# Reading a nanobody interface on a TonB C-terminal domain

The starting design is a 124-residue nanobody, modelled with two of its loops resting on a TonB C-terminal domain-containing protein from Nitrospira. All structures and binding effects here are computed predictions, not experimental findings.

Target: MNHPAIARTIPSRPDYGWLKDLLKRRIMSLQAYPRLARMQGWEGIVVVRATIKNDGSLLDAVVTESSGYASLDEDALKLMQRACPIRLQHDLGQSHIEVLIPVHYRLE

Starting binder: QVQLVESGGGLVQTGDSLRLSCAASGRPISIHGMGWFRQAPGKERELVAAIIGSSGTTYYADFAKGRFTISRDNAKNMLYLRMSSLKPEDTAVYYCAALKRLRLNLPVENFDYWGQGTQVTVSS

Folding the sequences together gives this model.
């Protein structure tokens, strides 16, 4: 009796685009321009590496790419801290994951 | 490269105060963060206090709250730990440490630069 062979696949990494999108939306809703930075006209992108646990809590956040301005970099970390815990809509598939989140500071 | 040199340790009695200093050279102390750790014989190195970012947000271990004060002088590139109401269990080598990158979690393994340590001994 033959069973069809299950194709051997290397488990692909789960697609965490939904988590990045969730975090981005949460950050945008909380974001306020730091007063000193607005007064000085400072803009930039802060890249934060966030380590998210499977309960939605924040294990760590690291500025991996500076905007060049301390006020913006520090604000981005505080934003990440305030954005968590988040309500996860999907299982992470592991105890925690790291995601890279760009936080944009642009004056309009 | 950051270099850190501690001073101010010594032998004191229970109830005394002591001020530790850490001289930093290289990168400005205020950019990322610095902290004090301690290690008693046979124990793991543990965080005492940290001061993070240009805003100077401070963090204290539970045993340090109310007794120890971390501070810095950015113009002199100095970090300080004022310790009061010292107890024999505060006996340890105290280390100055610094972060290469701005981050939220402050366990021992996240600090990149370390001083040589200064001994504090509190007699009963």
């Amino acid at each position: 009796m033959n069973h069809p062979a299950i194709a051997r696949t290397i488990p692909s990494r789960p697609d965490y685009g939904w988590l990045k999108d969730l975090l981005k939306r949460r950050i945008m809703s909380l974001q306020a321009y730091p007063r000193l930075a607005r007064m000085q006209g400072w803009e930039g992108i802060v890249v934060v590496r966030a380590t998210i646990k499977n309960d939605g809590s924040l294990l760590d956040a690291v500025v991996t790419e500076s905007s060049g301005y301390a006020s913006l970099d520090e604000d981005a970390l505080k934003l990440m801290q305030r954005a968590c815990p988040i309500r996860l809509q999907h299982d992470l598939g592991q105890s925690h994951i790291e995601v890279l989140i760009p936080v944009h500071y642009r004056l309009e | 490269q950051v270099q850190l040199v501690e001073s101010g340790g010594g032998l004191v009695q229970t109830g005394d105060s002591l001020r530790l200093s850490c001289a930093a050279s290289g990168r400005p102390i205020s950019i990322h963060g610095m902290g004090w750790f301690r290690q008693a014989p046979g124990k793991e190195r543990e965080l005492v206090a940290a001061i993070i970012g240009s805003s100077g947000t401070t963090y204290y271990a539970d045993f340090a709250k109310g007794r120890f004060t971390i501070s810095r002088d950015n113009a002199k590139n100095m970090l300080y730990l004022r310790m009061s109401s010292l107890k024999p269990e505060d006996t340890a080598v105290y280390y100055c440490a610094a972060l290469k990158r701005l981050r939220l979690n402050l366990p021992v393994e996240n600090f990149d630069y370390w001083g040589q340590g200064t001994q504090v001994t509190v007699s009963s």

Numbering runs sequentially along each chain, without an antibody scheme. The binder's CDR3 residues 101–105 lie along a target strand, where L102 and L104 form backbone hydrogen bonds with V63 and A61 while their side chains reach a neighboring helix. Binder R103 makes a salt bridge with target D60. In CDR2, S54 and S55 hydrogen-bond to that helix's E74.

Each mutant is built on, and compared with, the best design so far: the incumbent.

## 1. G53→Q

Is the CDR2 mutant G53→Q predicted to be a stronger binder?

Result: No, it is predicted to be far weaker. The glycine only grazes target E74, and with glutamine the model cannot place the binder confidently. The loop may need glycine's small size or backbone freedom.

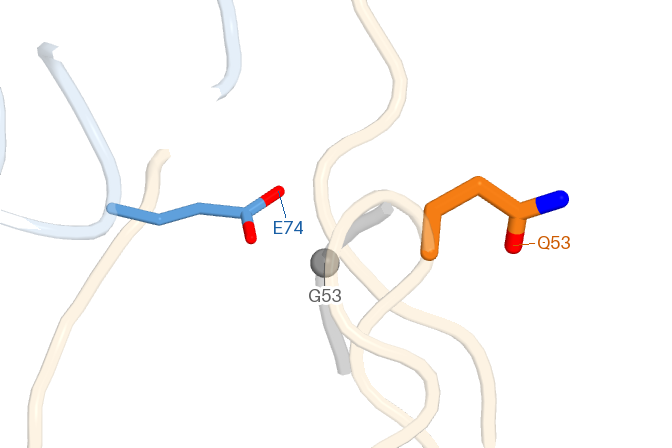
G53→Q laid onto the earlier pose near target E74, with the old side chain gray, the new one orange and target residues blue. The close-ups each come from a single predicted structure, whose polar contacts are dashed; the text follows the consensus of the predictions, so the two can differ.

## 2. L104→T

If you were ordering L104→T, in CDR3, should you expect better or worse binding?

Result: Better; predicted binding improves. Leucine packs against target A61, L77 and Q81. Threonine gives up the A61 packing but keeps the rest, along with the backbone pairing. Its hydroxyl bonds to D60 and the backbone of A61, and its own backbone also bonds to D60. A small polar residue seems to suit this strand edge. The mutant becomes the incumbent.

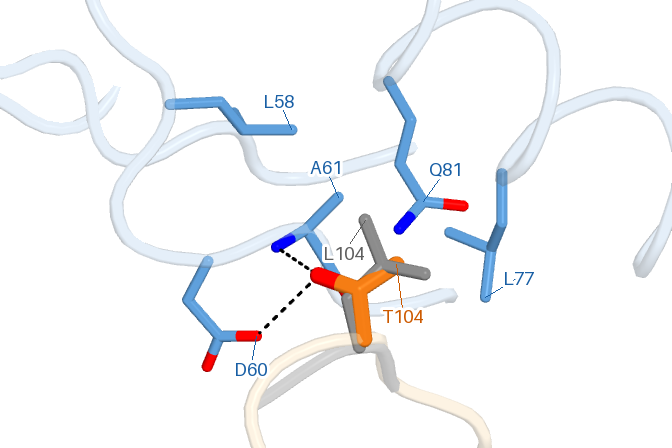
L104→T with target L58, D60, A61, L77 and Q81.

## 3. G53→V

What happens to predicted binding with G53→V, in CDR2?

Result: It likely drops sharply. Glycine's light touch on target E74 disappears, and neighboring binder S54 loses its backbone hydrogen bond to E74. Both a polar and a hydrophobic replacement fare badly, suggesting that glycine lets this loop take the shape that meets the helix.

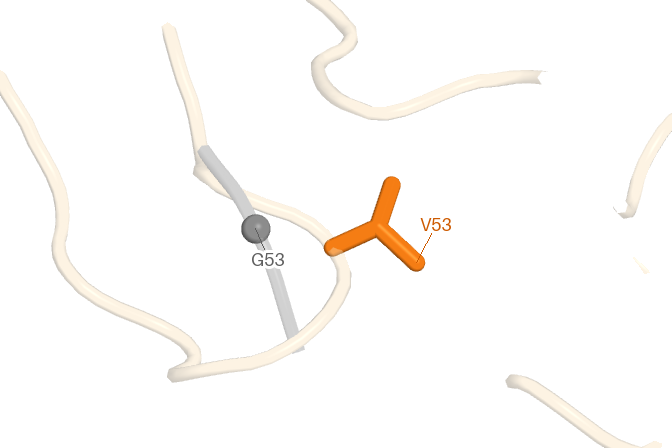
G53→V, with the old binder laid onto the new pose and no target residue close enough to draw.

## 4. L102→F

Would you call L102→F, in CDR3, a predicted gain or loss?

Result: Seemingly a large loss. Leucine nestles between target V63 on the strand and D73, E74 and L77 on the helix. Phenylalanine leaves no reliable pose. It is also hydrophobic, so its rigid ring probably fits this space poorly.

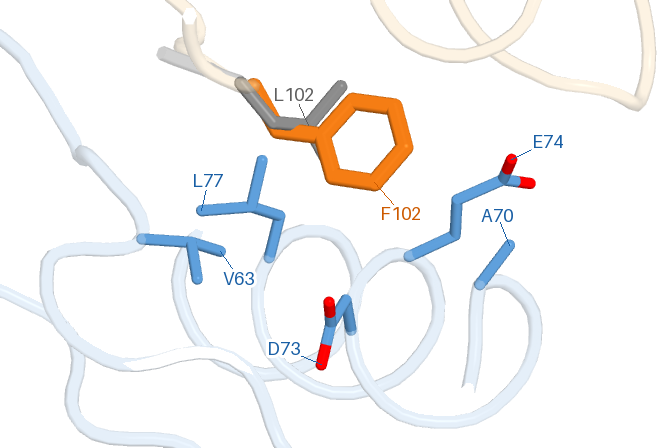
L102→F with target V63, A70, D73, E74 and L77.

## 5. R103→N

Does R103→N, in CDR3, compromise binding in the model?

Result: Yes, predicted binding is severely compromised. Arginine pairs with target D60 and lies against V62, despite the nearby positive charge of R49. With short, neutral asparagine, the binder's placement becomes uncertain. Losing the salt bridge is a plausible cause.

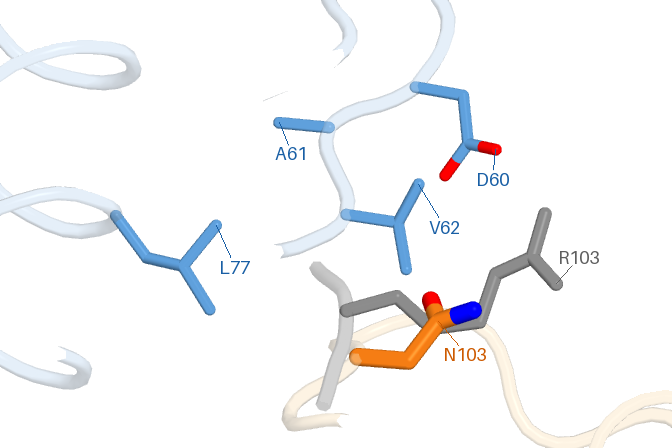
R103→N with target D60, A61, V62 and L77.

## 6. S54→A

Does S54→A, in CDR2, make a stronger predicted binder?

Result: Yes, it is predicted to be stronger. Serine bonds to target E74 through both backbone and hydroxyl; alanine keeps only the backbone bond. The contacts do not explain the gain, but the hydroxyl appears dispensable. This mutation joins L104→T in the incumbent.

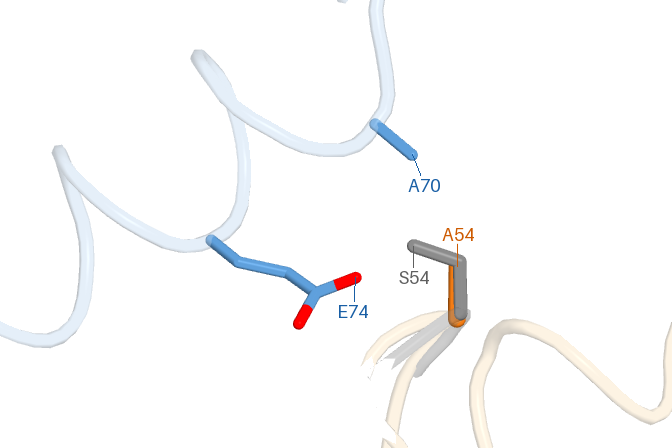
S54→A with target A70 and E74.

## 7. T57→I

Before ordering T57→I, in CDR2, would you expect better or worse binding?

Result: Neither; the prediction is about the same. Threonine has no lasting target contact, and the more hydrophobic isoleucine only brushes target K78, apparently too little to matter. The incumbent keeps T57.

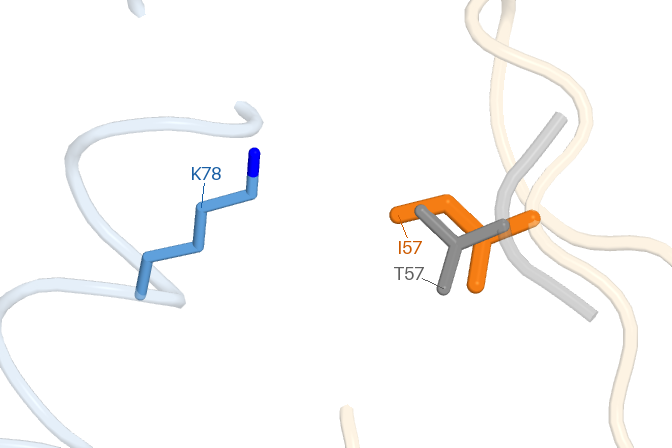
T57→I with target K78.

## 8. L102→V

How does predicted binding respond to L102→V, in CDR3?

Result: It likely falls steeply. Leucine's packing against target V63, D73, E74 and L77 gives way to a complex the model cannot settle on. Valine may be too short to span strand and helix. With phenylalanine also rejected, shape seems to matter beyond hydrophobicity.

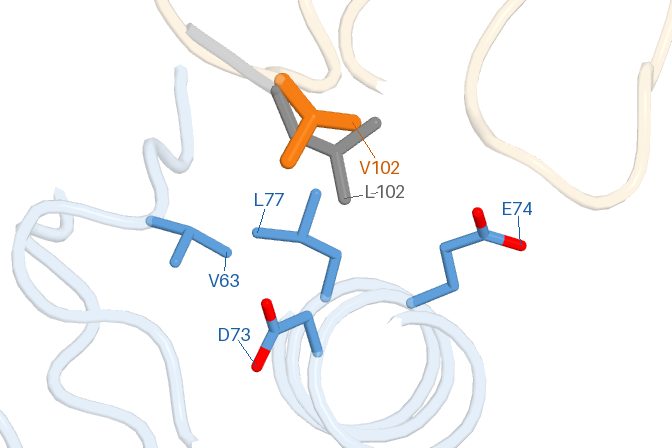
L102→V with target V63, D73, E74 and L77.

## 9. V108→A

In your view, is V108→A, in CDR3, a predicted gain or loss?

Result: Seemingly a gain. Neither valine nor alanine steadily touches the target, so the contacts offer no explanation. An indirect effect on the loop's shape is possible. The incumbent now carries L104→T/S54→A/V108→A.

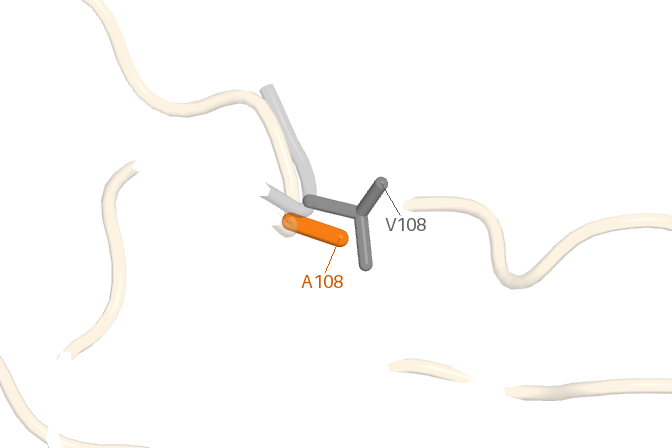
V108→A, with no target residue close enough to draw.

## 10. R103→Y

Is R103→Y, in CDR3, expected to compromise binding?

Result: Yes, predicted binding suffers greatly. Tyrosine still rests on target V62 and removes the like charge near R49, but it cannot form the D60 salt bridge. Binder T104 gains packing on A61 while losing its backbone bond to D60. Bulk apparently cannot substitute for charge.

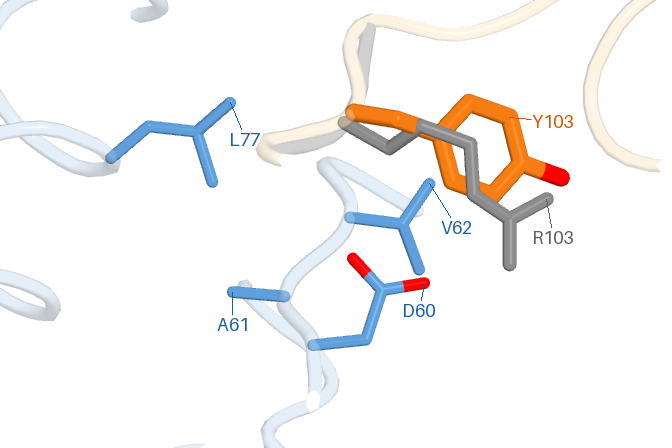
R103→Y with target D60, A61, V62 and L77.

## 11. R103→A

Is the CDR3 mutant R103→A a stronger binder in the model?

Result: No, it is predicted to be much weaker. Alanine retains contact with target V62, but the salt bridge goes, as do the backbone bonds from binder T104 and N105 to D60. Asparagine, tyrosine and alanine all lack arginine's charge, suggesting that the salt bridge helps hold this stretch against the strand.

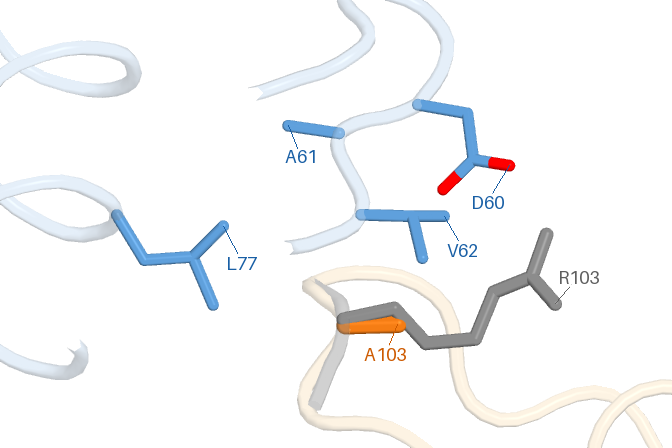
R103→A with target D60, A61, V62 and L77.

## 12. I29→F

If you ordered I29→F, in CDR1, would you expect it to bind better or worse?

Result: Neither; predicted binding is similar. Isoleucine and phenylalanine both stay clear of steady target contact, so the ring adds no packing at the interface. The incumbent stands.

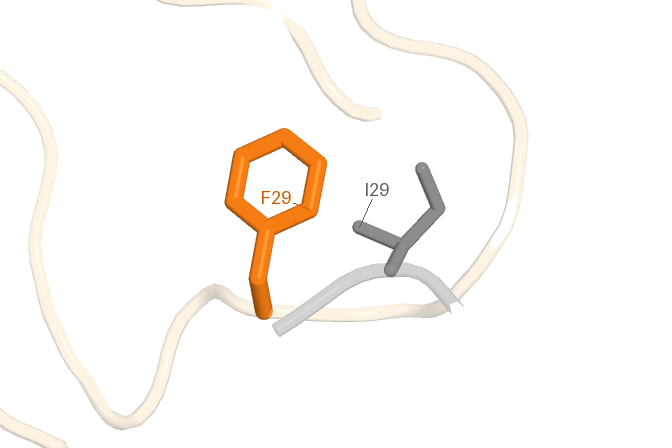
I29→F, with no target residue close enough to draw.

## 13. S55→G

What happens to modelled binding with S55→G, in CDR2?

Result: It likely goes down. In the incumbent, serine bonds to target E74 through both backbone and hydroxyl. Glycine loses both bonds and merely skims E74. Unlike its neighbor at 54, this serine seems to need its side chain.

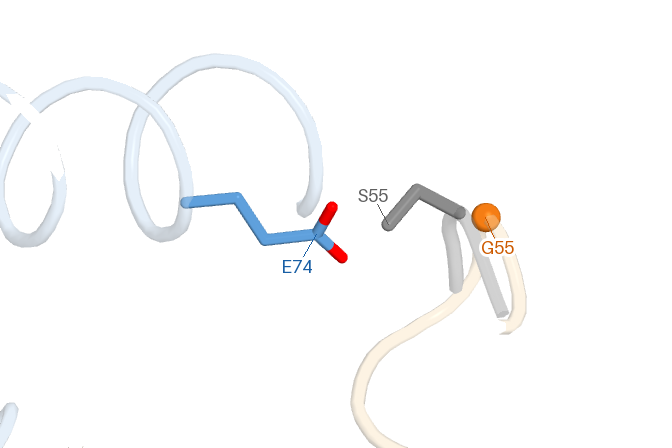
S55→G with target E74.

## 14. I31→P

Would you judge I31→P, in CDR1, a predicted gain or loss?

Result: Seemingly neither; a wash. Proline restricts the backbone, but neither it nor isoleucine makes a persistent target contact. The incumbent keeps I31.

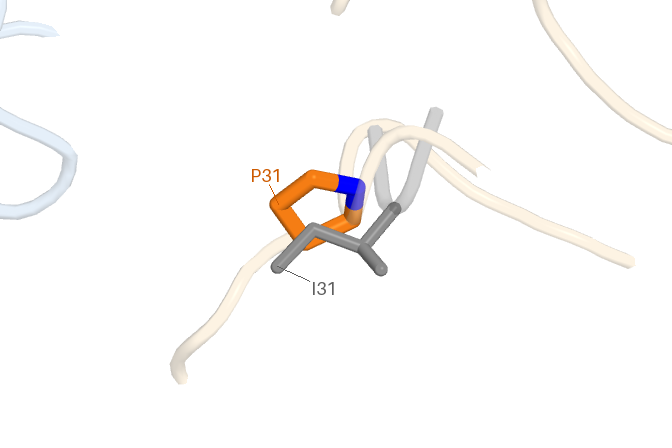
I31→P, with no target residue close enough to draw.

## 15. S55→R

Does S55→R, in CDR2, compromise predicted binding?

Result: Yes, predicted binding weakens. Arginine could in principle pair with target E74, yet it only packs against it, and both of serine's hydrogen bonds vanish. As with glycine, the loss probably reflects a missing short, well-placed hydrogen-bond donor.

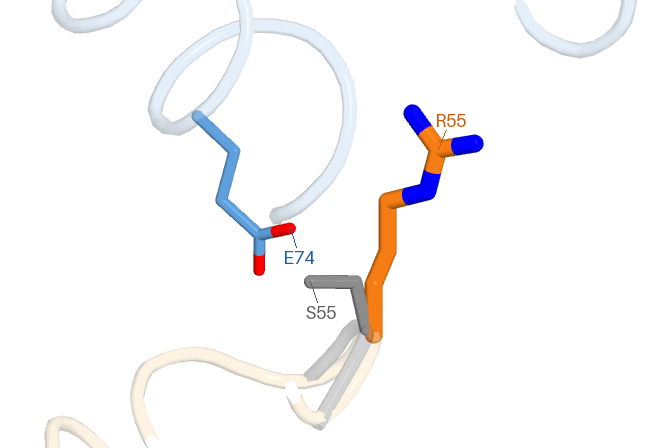
S55→R with target E74.

## 16. M34→N

Is M34→N, in CDR1, predicted to bind more strongly?

Result: No, it is predicted to bind about as well. Neither the hydrophobic methionine nor the polar asparagine steadily meets the target. The incumbent is unchanged.

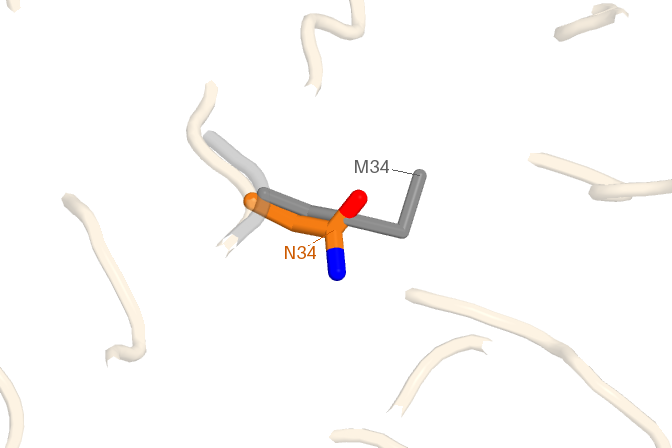
M34→N, with no target residue close enough to draw.

## What the target wants

The best design overall is L104→T/S54→A/V108→A. It is predicted to bind far better than the start, with a confidently modelled interface.

Final binder: QVQLVESGGGLVQTGDSLRLSCAASGRPISIHGMGWFRQAPGKERELVAAIIGASGTTYYADFAKGRFTISRDNAKNMLYLRMSSLKPEDTAVYYCAALKRLRTNLPAENFDYWGQGTQVTVSS

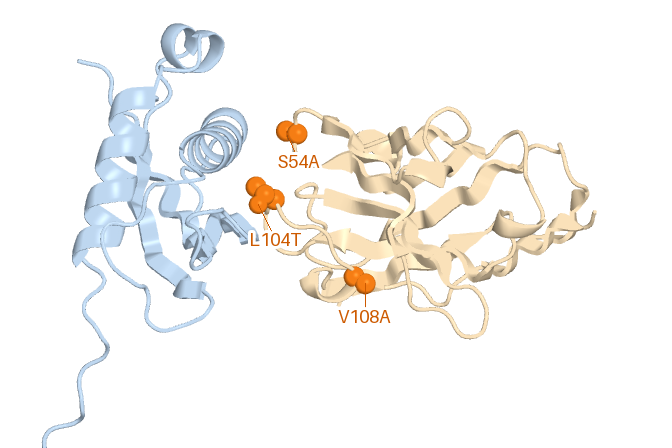
The final complex, with the target pale blue, the binder pale orange and side chains that differ from the start as orange spheres.

The predictions favor a CDR3 whose backbone pairs with target A61 and V63. Binder position 102 prefers leucine between strand and helix, and 103 prefers arginine facing D60. At 104, threonine adds hydrogen bonds to D60 and A61 while still packing on L77 and Q81. Binder R101 and N105 also contact the strand, though neither is varied here.

In CDR2, the predictions favor small residues around target E74: glycine at 53, alanine at 54 and a hydrogen-bonding serine at 55. Alanine is also favored at CDR3 position 108, for reasons the contacts do not reveal.

The model argues against adding bulk at 53, replacing L102 with phenylalanine or valine, removing the charge at 103, or trading S55 for glycine or arginine. The mutations tried at 29, 31, 34 and 57, which make little or no target contact, offer no predicted benefit.